Tuning a nanobody against a phage regulatory protein

The nanobody studied here covered a mostly helical surface of a phage regulatory protein. Aromatic side chains along a helix near the target's N-terminus formed one part of the site, and a loop leading into a later helix formed another. The structures and outcomes below are all computed predictions, and none was measured in a laboratory.

Target sequence: MEYTNTRKQFNKFISNHLMASALQALRNKTQSVVAKTLGVHDSTILRRTEKYPEICETLVASGIVDFVMEGERKISEEEYRFLWKQIGELSQMRTKENAPIVGATEAH

Starting nanobody: DVQLVESGGGSVQAGGSLRLSCAASGRSLSNGYVAWFRQAPGKEREFVVAIHLSSGFSSYADSVKGRFTISVDNAKDTVYLQMNSLKPEDTAVYYCAALVSRSGTGRLQLYWGLGTQVTVSS

The two are predicted to dock like this:
């Protein structure tokens, strides 16, 4: 019971995260550019975003847990550990602030 | 194969602050999700806050919004919960839960800590 309820709450959070990511990607590209790319009217894009909540719930239920945006790449656990190890070594060679500690999402 | 250890619990008077830590070992949390739950005696375990570790996207229960702040130190695989303006109603055992990928499968697995007691007296 507790495991199932906990996973449902995680899934709700993940769905909201996917929705926020999709909306942010649209904001970054702009509605007009996306509409032009797809050959549709701007209002069509707006209507499609109104369906994002239920679409994202379905995506999570079917096993999608994150998006990879253009300019990002998915990294393996091994690559992640390697990058953090390298960042730690660089930080020891430099003074403290402004050492790069952001790796995974901005590694592109 | 992930082990979660909470710390930072204790007793404090109403209006005070505490900072909880959830330290992970064994496997990286980099592509995962972490949440804090709490359970008061005789009550159901309730959601407090969750965070997506790589993006920092977070969402809070209404009862703690504006008072609690979640943060992450990815280099240390540690998640923090800063709890300010504490109320007697915040008294509970606080649990860290992580949903992270299982090695070799890509499937997310749920891991729990043992919990840390927070007591807020009037």
């Amino acid at each position: 019971m507790e495991y199932t309820n906990t996973r449902k709450q995680f899934n709700k959070f993940i769905s909201n995260h996917l929705m926020a990511s999709a909306l942010q990607a649209l904001r970054n590209k702009t509605q007009s550019v996306v509409a032009k790319t797809l050959g549709v009217h701007d209002s069509t894009i707006l209507r499609r975003t109104e369906k994002y909540p239920e679409i994202c719930e379905t995506l999570v239920a079917s096993g999608i847990v994150d998006f990879v945006m253009e300019g990002e790449r998915k990294i393996s656990e091994e690559e992640y550990r390697f990058l953090w190890k390298q960042i730690g070594e660089l930080s020891q060679m430099r003074t403290k602030e402004n050492a790069p500690i952001v790796g995974a999402t901005e590694a592109h | 194969d992930v082990q979660l250890v909470e710390s930072g619990g204790g007793s404090v008077q109403a209006g005070g602050s505490l900072r909880l830590s959830c330290a992970a070992s064994g496997r990286s949390l980099s592509n995962g999700y972490v949440a804090w739950f709490r359970q008061a005696p005789g009550k159901e375990r309730e959601f407090v806050v969750a965070i997506h570790l790589s993006s920092g996207f977070s969402s809070y229960a209404d009862s703690v919004k504006g008072r609690f702040t979640i943060s992450v130190d990815n280099a240390k695989d540690t998640v923090y919960l800063q709890m300010n303006s504490l109320k007697p109603e915040d008294t509970a055992v606080y649990y860290c839960a992580a949903l992270v990928s299982r090695s070799g499968t890509g499937r997310l697995q749920l891991y729990w800590g043992l919990g840390t007691q927070v007591t807020v007296s009037s």

Numbering runs sequentially along each chain, without an antibody scheme. At the start, the nanobody's CDR loops and framework lay against target F10, F13 and H17, while CDR1 also reached target V65, I75 and E77. Each variant was compared with the baseline, the best design up to that point. All substitutions are in the nanobody.

The first variant was A35→E/S59→N. A35 in CDR1 had rested on target F10, and S59 in CDR2 on target F13. Predicted affinity was far lower, and no reliable binding pose emerged. Burying a charged glutamate against a phenyl ring was probably costly, though the asparagine may have contributed.

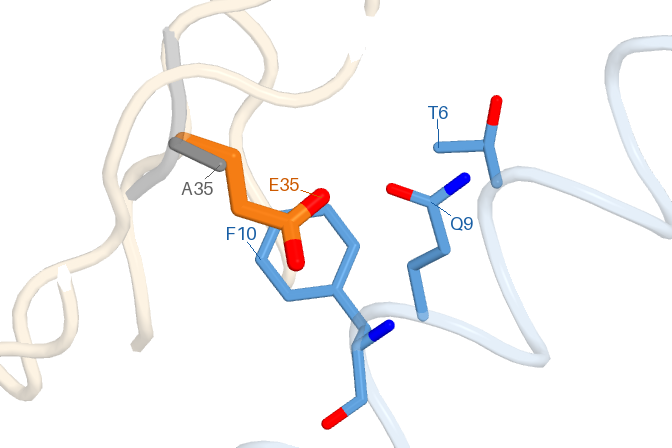
A35→E overlaid on the baseline pose near target T6, Q9 and F10, with the old side chain gray, the new one orange and target residues blue. Each close-up shows one of several predicted models, with close polar atoms joined by dashes; a bond that most other predictions lack is treated as absent in the text.

In S28→T/L108→Y, the CDR1 serine had hydrogen-bonded through its backbone to target E77, and the CDR3 leucine had lain against target V65. The pair was predicted to boost binding and became the baseline. Y108 kept the V65 contact, while T28 only grazed target E77 and R81. Nanobody R27 gained a salt bridge to E77 and Y33 packed against target H17 and V65, although some contacts with target Y3, R7 and F10 lapsed. The benefit may have come from neighbors settling differently.

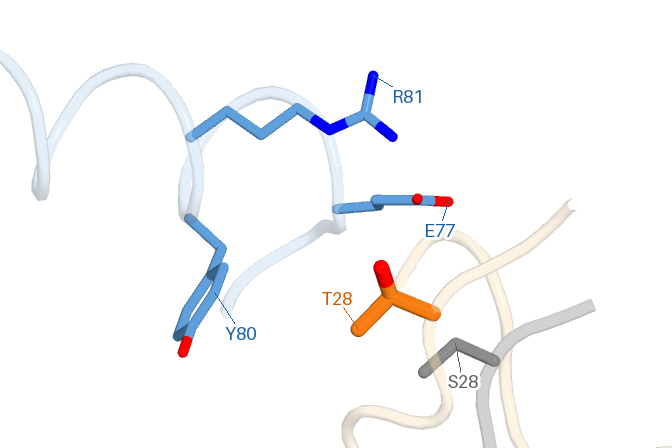
S28→T beside target E77, Y80 and R81.

A50→S/H52→E altered CDR2, where A50 had touched target F13 and H52 had hydrogen-bonded to target H17 and D66. The result was a large predicted loss, with no dependable pose. A glutamate would be expected to repel D66, and a serine would add polarity beside the F13 ring.

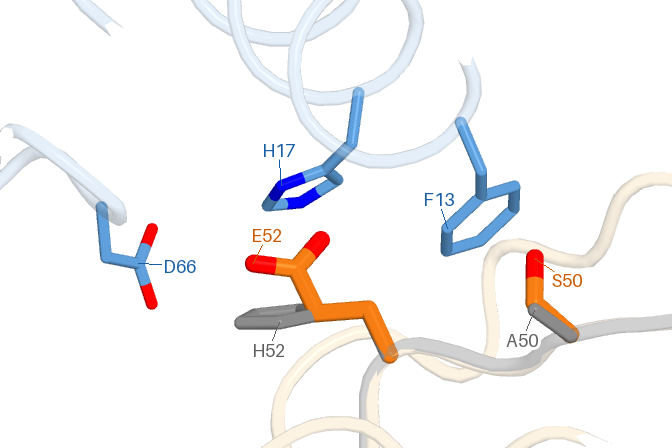
H52→E and A50→S overlaid on the baseline pose near target F13, H17 and D66.

Next came R27→K/Y33→F/L99→I. R27 had paired with target E77, and L99 in CDR3 had touched target F10. Y33 in CDR1 had nestled among target F10, F13, I14, H17 and V65, hydrogen-bonding to H17 and the V65 backbone. Predicted affinity fell sharply, and the nanobody could not be placed with confidence. Phenylalanine lacks the hydroxyl for those bonds, a plausible cause, though three residues changed together.

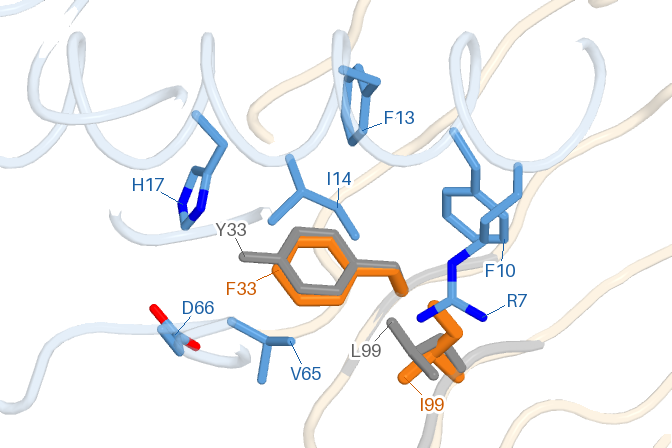
Y33→F and L99→I overlaid on the baseline pose near target F10, F13, I14, H17 and V65.

F57→V/L99→V replaced a CDR2 ring that had spanned target F13, N16, H17 and A20, along with the leucine on target F10. This was predicted to diminish binding greatly. V99 still reached F10 and added target I14, but V57 hardly brushed F13. Valine was probably too short to cover the helix as the ring had.

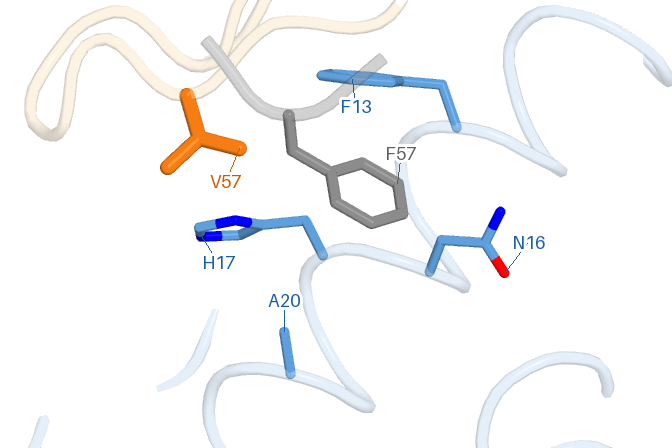
F57→V facing target F13, N16, H17 and A20.

In A50→V/R102→T, the alanine had sat against target F13, while the CDR3 arginine had only skimmed target E77. A large predicted loss followed, leaving no trustworthy pose. With both serine and valine appearing in such losses, position 50 may have room for little beyond a methyl group, though neither was tested alone.

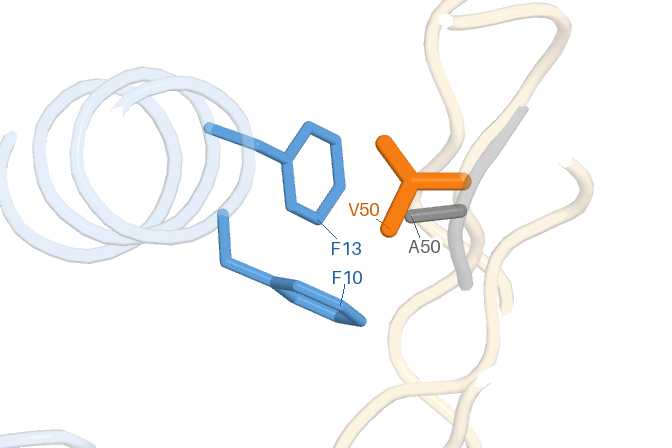
A50→V near target F10 and F13.

S58→E/L99→N/Y108→F changed a CDR2 serine at the fringe of target F13 and the residues contacting target F10 and V65. Predicted affinity was lower. Each replacement kept its predecessor's partner, and nanobody S55 gained a hydrogen bond to target H17, so the contacts did not explain the decline.

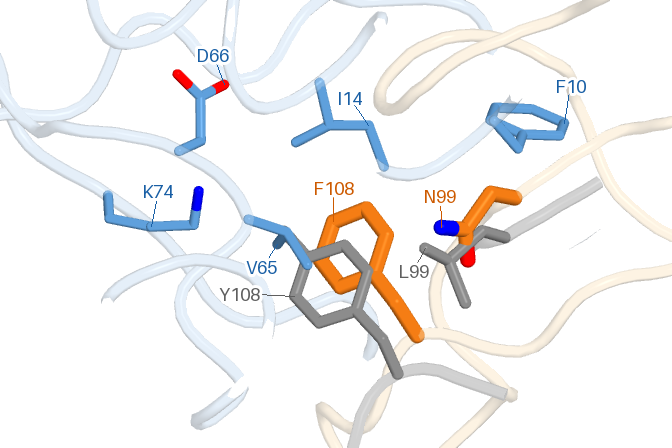
L99→N and Y108→F near target F10, I14 and V65.

For N31→T/S58→P, the old contacts were light: N31 in CDR1 with target K74 and I75, and S58 with target F13. The variant was predicted to diminish binding severely and had no convincing pose. Proline may have distorted the CDR2 backbone, or threonine may have fitted poorly against the target's loop.

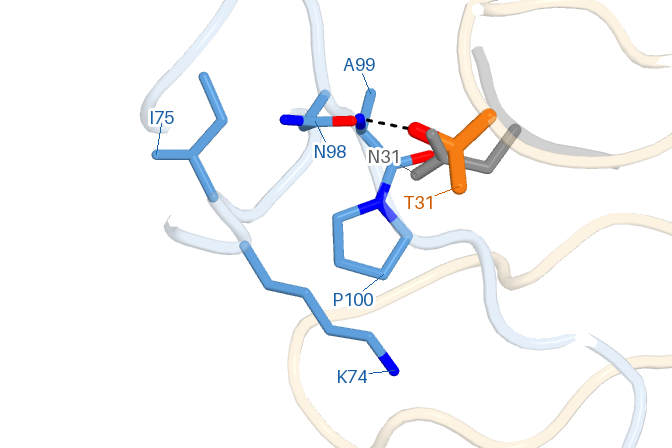
N31→T beside target K74 and I75.

S30→I/L110→D replaced a CDR1 serine that had no stable contact in this baseline and a CDR3 leucine lying on target F10. It brought a predicted gain and was carried forward. I30 packed against target I75, E77 and Y80, and D110 formed a salt bridge with target R7. Nanobody R102 also engaged E77 through packing, a salt bridge and a backbone hydrogen bond. Both substitutions plausibly helped, one covering nonpolar surface and the other meeting an opposite charge.

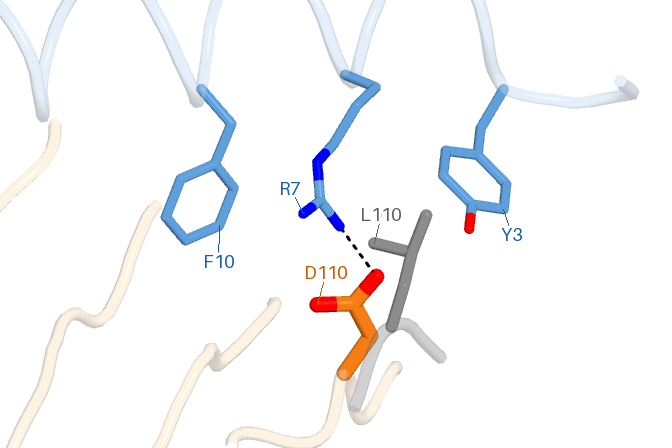
L110→D near target Y3, R7 and F10.

Y33→S/S55→D/Y108→W involved the tyrosine among target F10, F13 and H17, a CDR2 serine just reaching H17, and the tyrosine on target V65. Predicted affinity was much lower, and the pose became uncertain. Serine at 33 would leave a cavity, which seems a likely contributor.

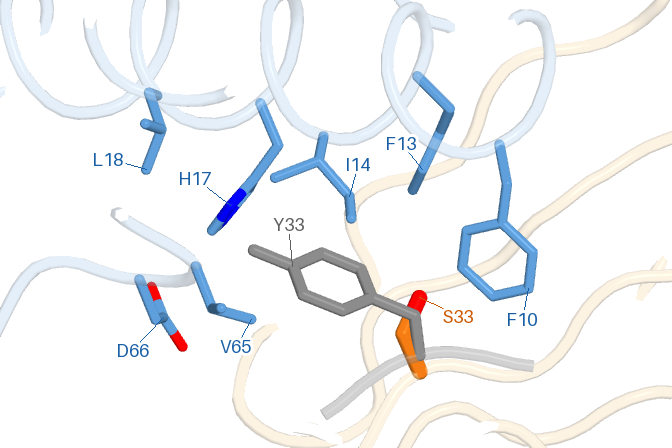
Y33→S overlaid on the baseline pose near target F10, F13, I14, H17 and V65.

In I30→P/G56→N, the isoleucine had covered target I75, E77 and Y80, whereas the CDR2 glycine had no lasting partner. The outcome was a predicted loss. Neither new residue made a steady contact, the pose shifted, and nanobody R102 stopped packing on E77. This suggested that I30 helped hold that edge of the interface in place.

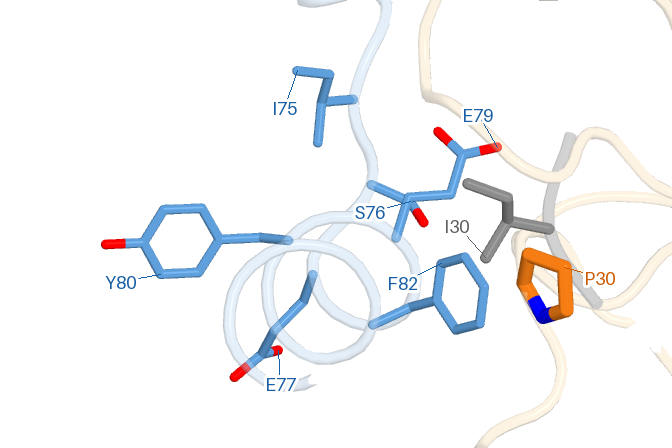
I30→P near target I75, E77 and Y80.

R27→Q/Y33→G/D110→L changed the residues salt-bridged to target E77 and R7, together with the tyrosine bonded to target H17 and V65. The predicted loss was large, and no credible pose remained. Removing two charge pairs and a central ring at once probably left too little to position the nanobody.

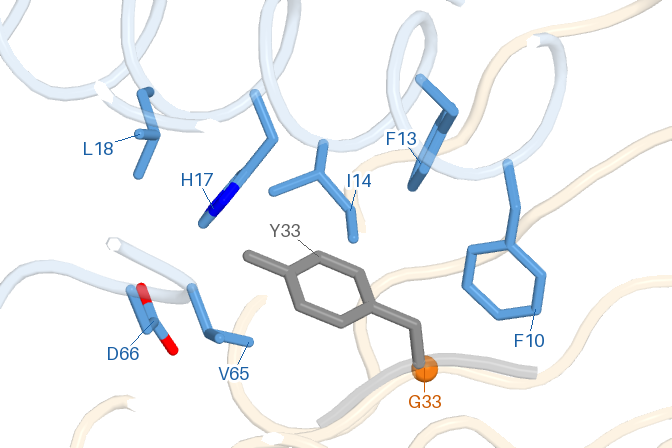
Y33→G overlaid on the baseline pose near target F10, F13, I14, H17 and V65.

I51→Y/R102→Y exchanged a CDR2 residue marginally touching target F13 and the arginine bound to target E77. Predicted affinity came out lower. Y51 stayed peripheral, and Y102 kept the backbone bond and packing but not the salt bridge. That missing charge pair may have mattered, or the bulky rings may have been hard to accommodate.

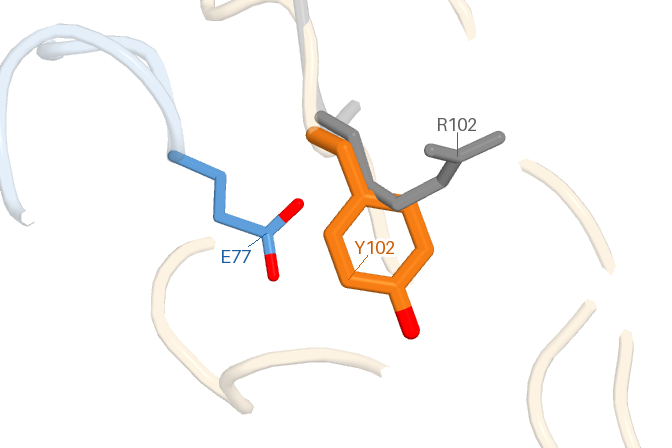
R102→Y beside target E77.

With A98→I/Y108→D, the CDR3 alanine had been at the edge of target F10 and the tyrosine against target V65. These substitutions were predicted to diminish binding. I98 added little, while D108 left V65 for a salt bridge with target R7. The pose moved, and nanobody N31 and R102 lost their hydrogen bonds to target I75 and E77. The new polar contacts, including ones to target E2 and H17, apparently did not compensate.

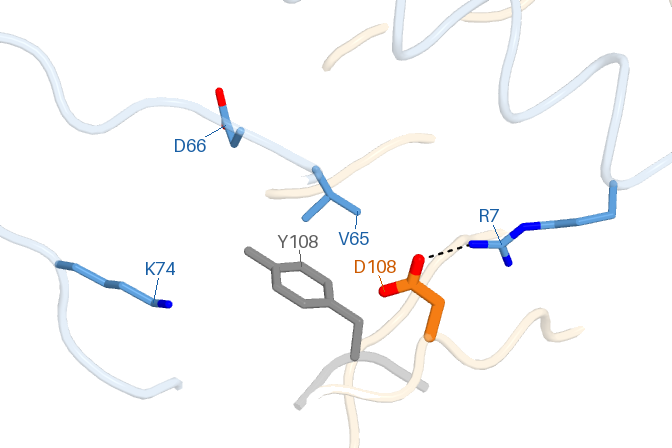
Y108→D among target R7, V65, D66 and K74.

S55→N/L99→R/R102→Q altered a faint contact with target H17, packing on target F10 and the pairing with target E77. Predicted affinity was higher, making this the new baseline. N55 hydrogen-bonded to H17, while nanobody H52 lost its own bond there. R99 lay against target V65, and framework residues Q39 and R45 bonded to target E2. Q102 retained the backbone bond and packing with E77, so a salt bridge at 102 was evidently dispensable in this combination. No single substitution could be credited.

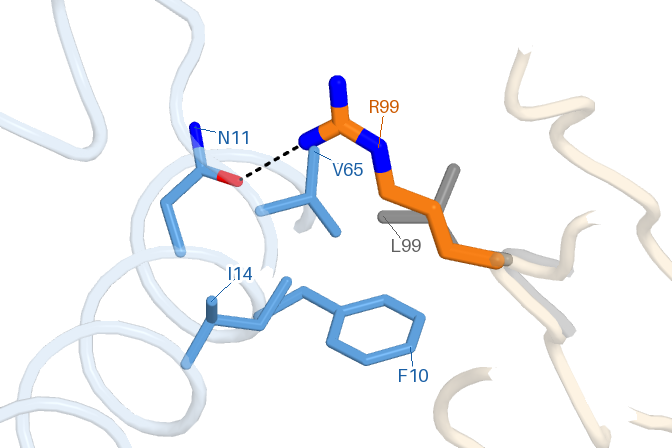
L99→R near target F10, N11, I14 and V65.

In S59→R/G104→A, the serine had packed against target F13, and the CDR3 glycine had lightly touched target K74, I75 and S76. A steep predicted loss resulted, without a well-defined pose. Like the earlier asparagine, arginine may have crowded F13, and alanine may have restricted a turn that needed glycine.

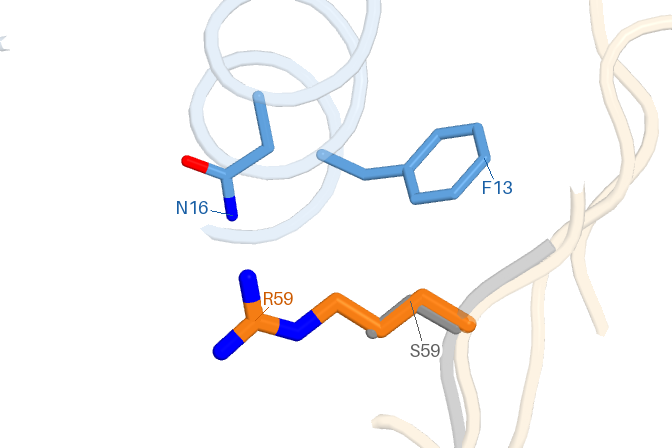
S59→R overlaid on the baseline pose near target F13 and N16.

Y33→R/Y108→R replaced two tyrosines that both touched target V65, the first also bonding to target H17. Predicted affinity dropped a long way, and no pose was dependable. A charged arginine probably suited the largely nonpolar pocket around position 33 poorly.

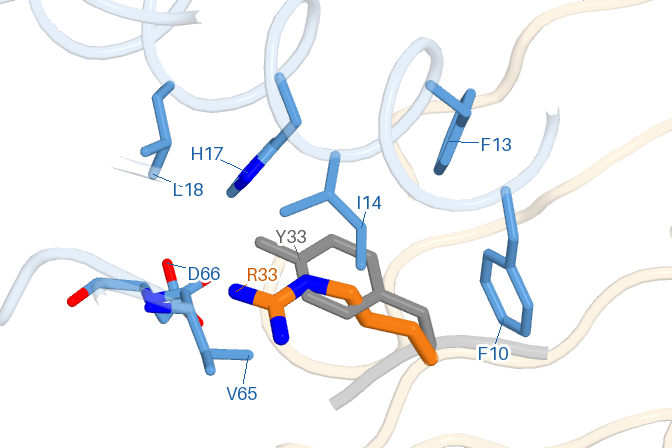
Y33→R overlaid on the baseline pose near target F10, F13, I14, H17 and V65.

A97→V/Y108→E changed CDR3 residues resting on target F10 and V65, respectively. This gave a predicted loss. V97 stayed on F10, but E108 turned to target R7, as aspartate had. Nanobody R99 picked up target I14, while T28, N31 and F37 lost contacts with target R81, K74 and F10. Trading V65 packing for a salt bridge again seemed unfavorable, though the valine may share responsibility.

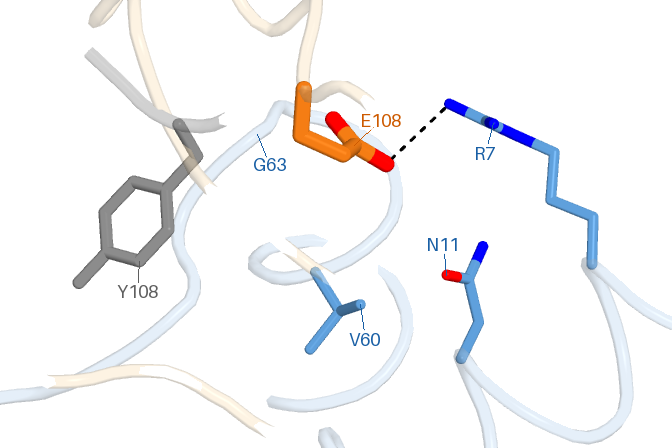
Y108→E, with the old nanobody overlaid on the new pose, near target R7, N11, V60 and G63.

The best design overall carried S28→T/S30→I/S55→N/L99→R/R102→Q/L108→Y/L110→D. Its predicted affinity was far higher than that of the starting nanobody, and its interface was modelled with confidence.

Final nanobody: DVQLVESGGGSVQAGGSLRLSCAASGRTLINGYVAWFRQAPGKEREFVVAIHLSNGFSSYADSVKGRFTISVDNAKDTVYLQMNSLKPEDTAVYYCAARVSQSGTGRYQDYWGLGTQVTVSS

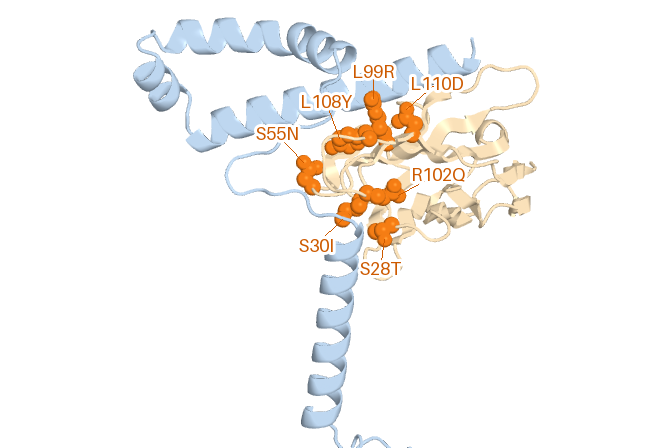
The final complex, with the target pale blue, the nanobody pale orange and side chains that differ from the start as orange spheres.

Since substitutions always came in groups, lessons about single positions remain inferences. The predictions favor a binder that covers target F10, F13 and H17 with tyrosine at 33 and phenylalanine at 57, keeps small residues at 35, 50 and 59, and offers histidine at 52 to target D66. Around that core, they favor asparagine at 55 for target H17, tyrosine at 108 and arginine at 99 against target V65, and aspartate at 110 for target R7. Near target I75, E77 and Y80, they favor a hydrophobic side chain at 30, arginine at 27 and a backbone hydrogen bond from 102. They disfavor replacing Y33, shrinking F57, crowding or burying charge against the target's phenylalanines, placing an acid beside target D66, and giving up the V65 contact at 108 to reach R7.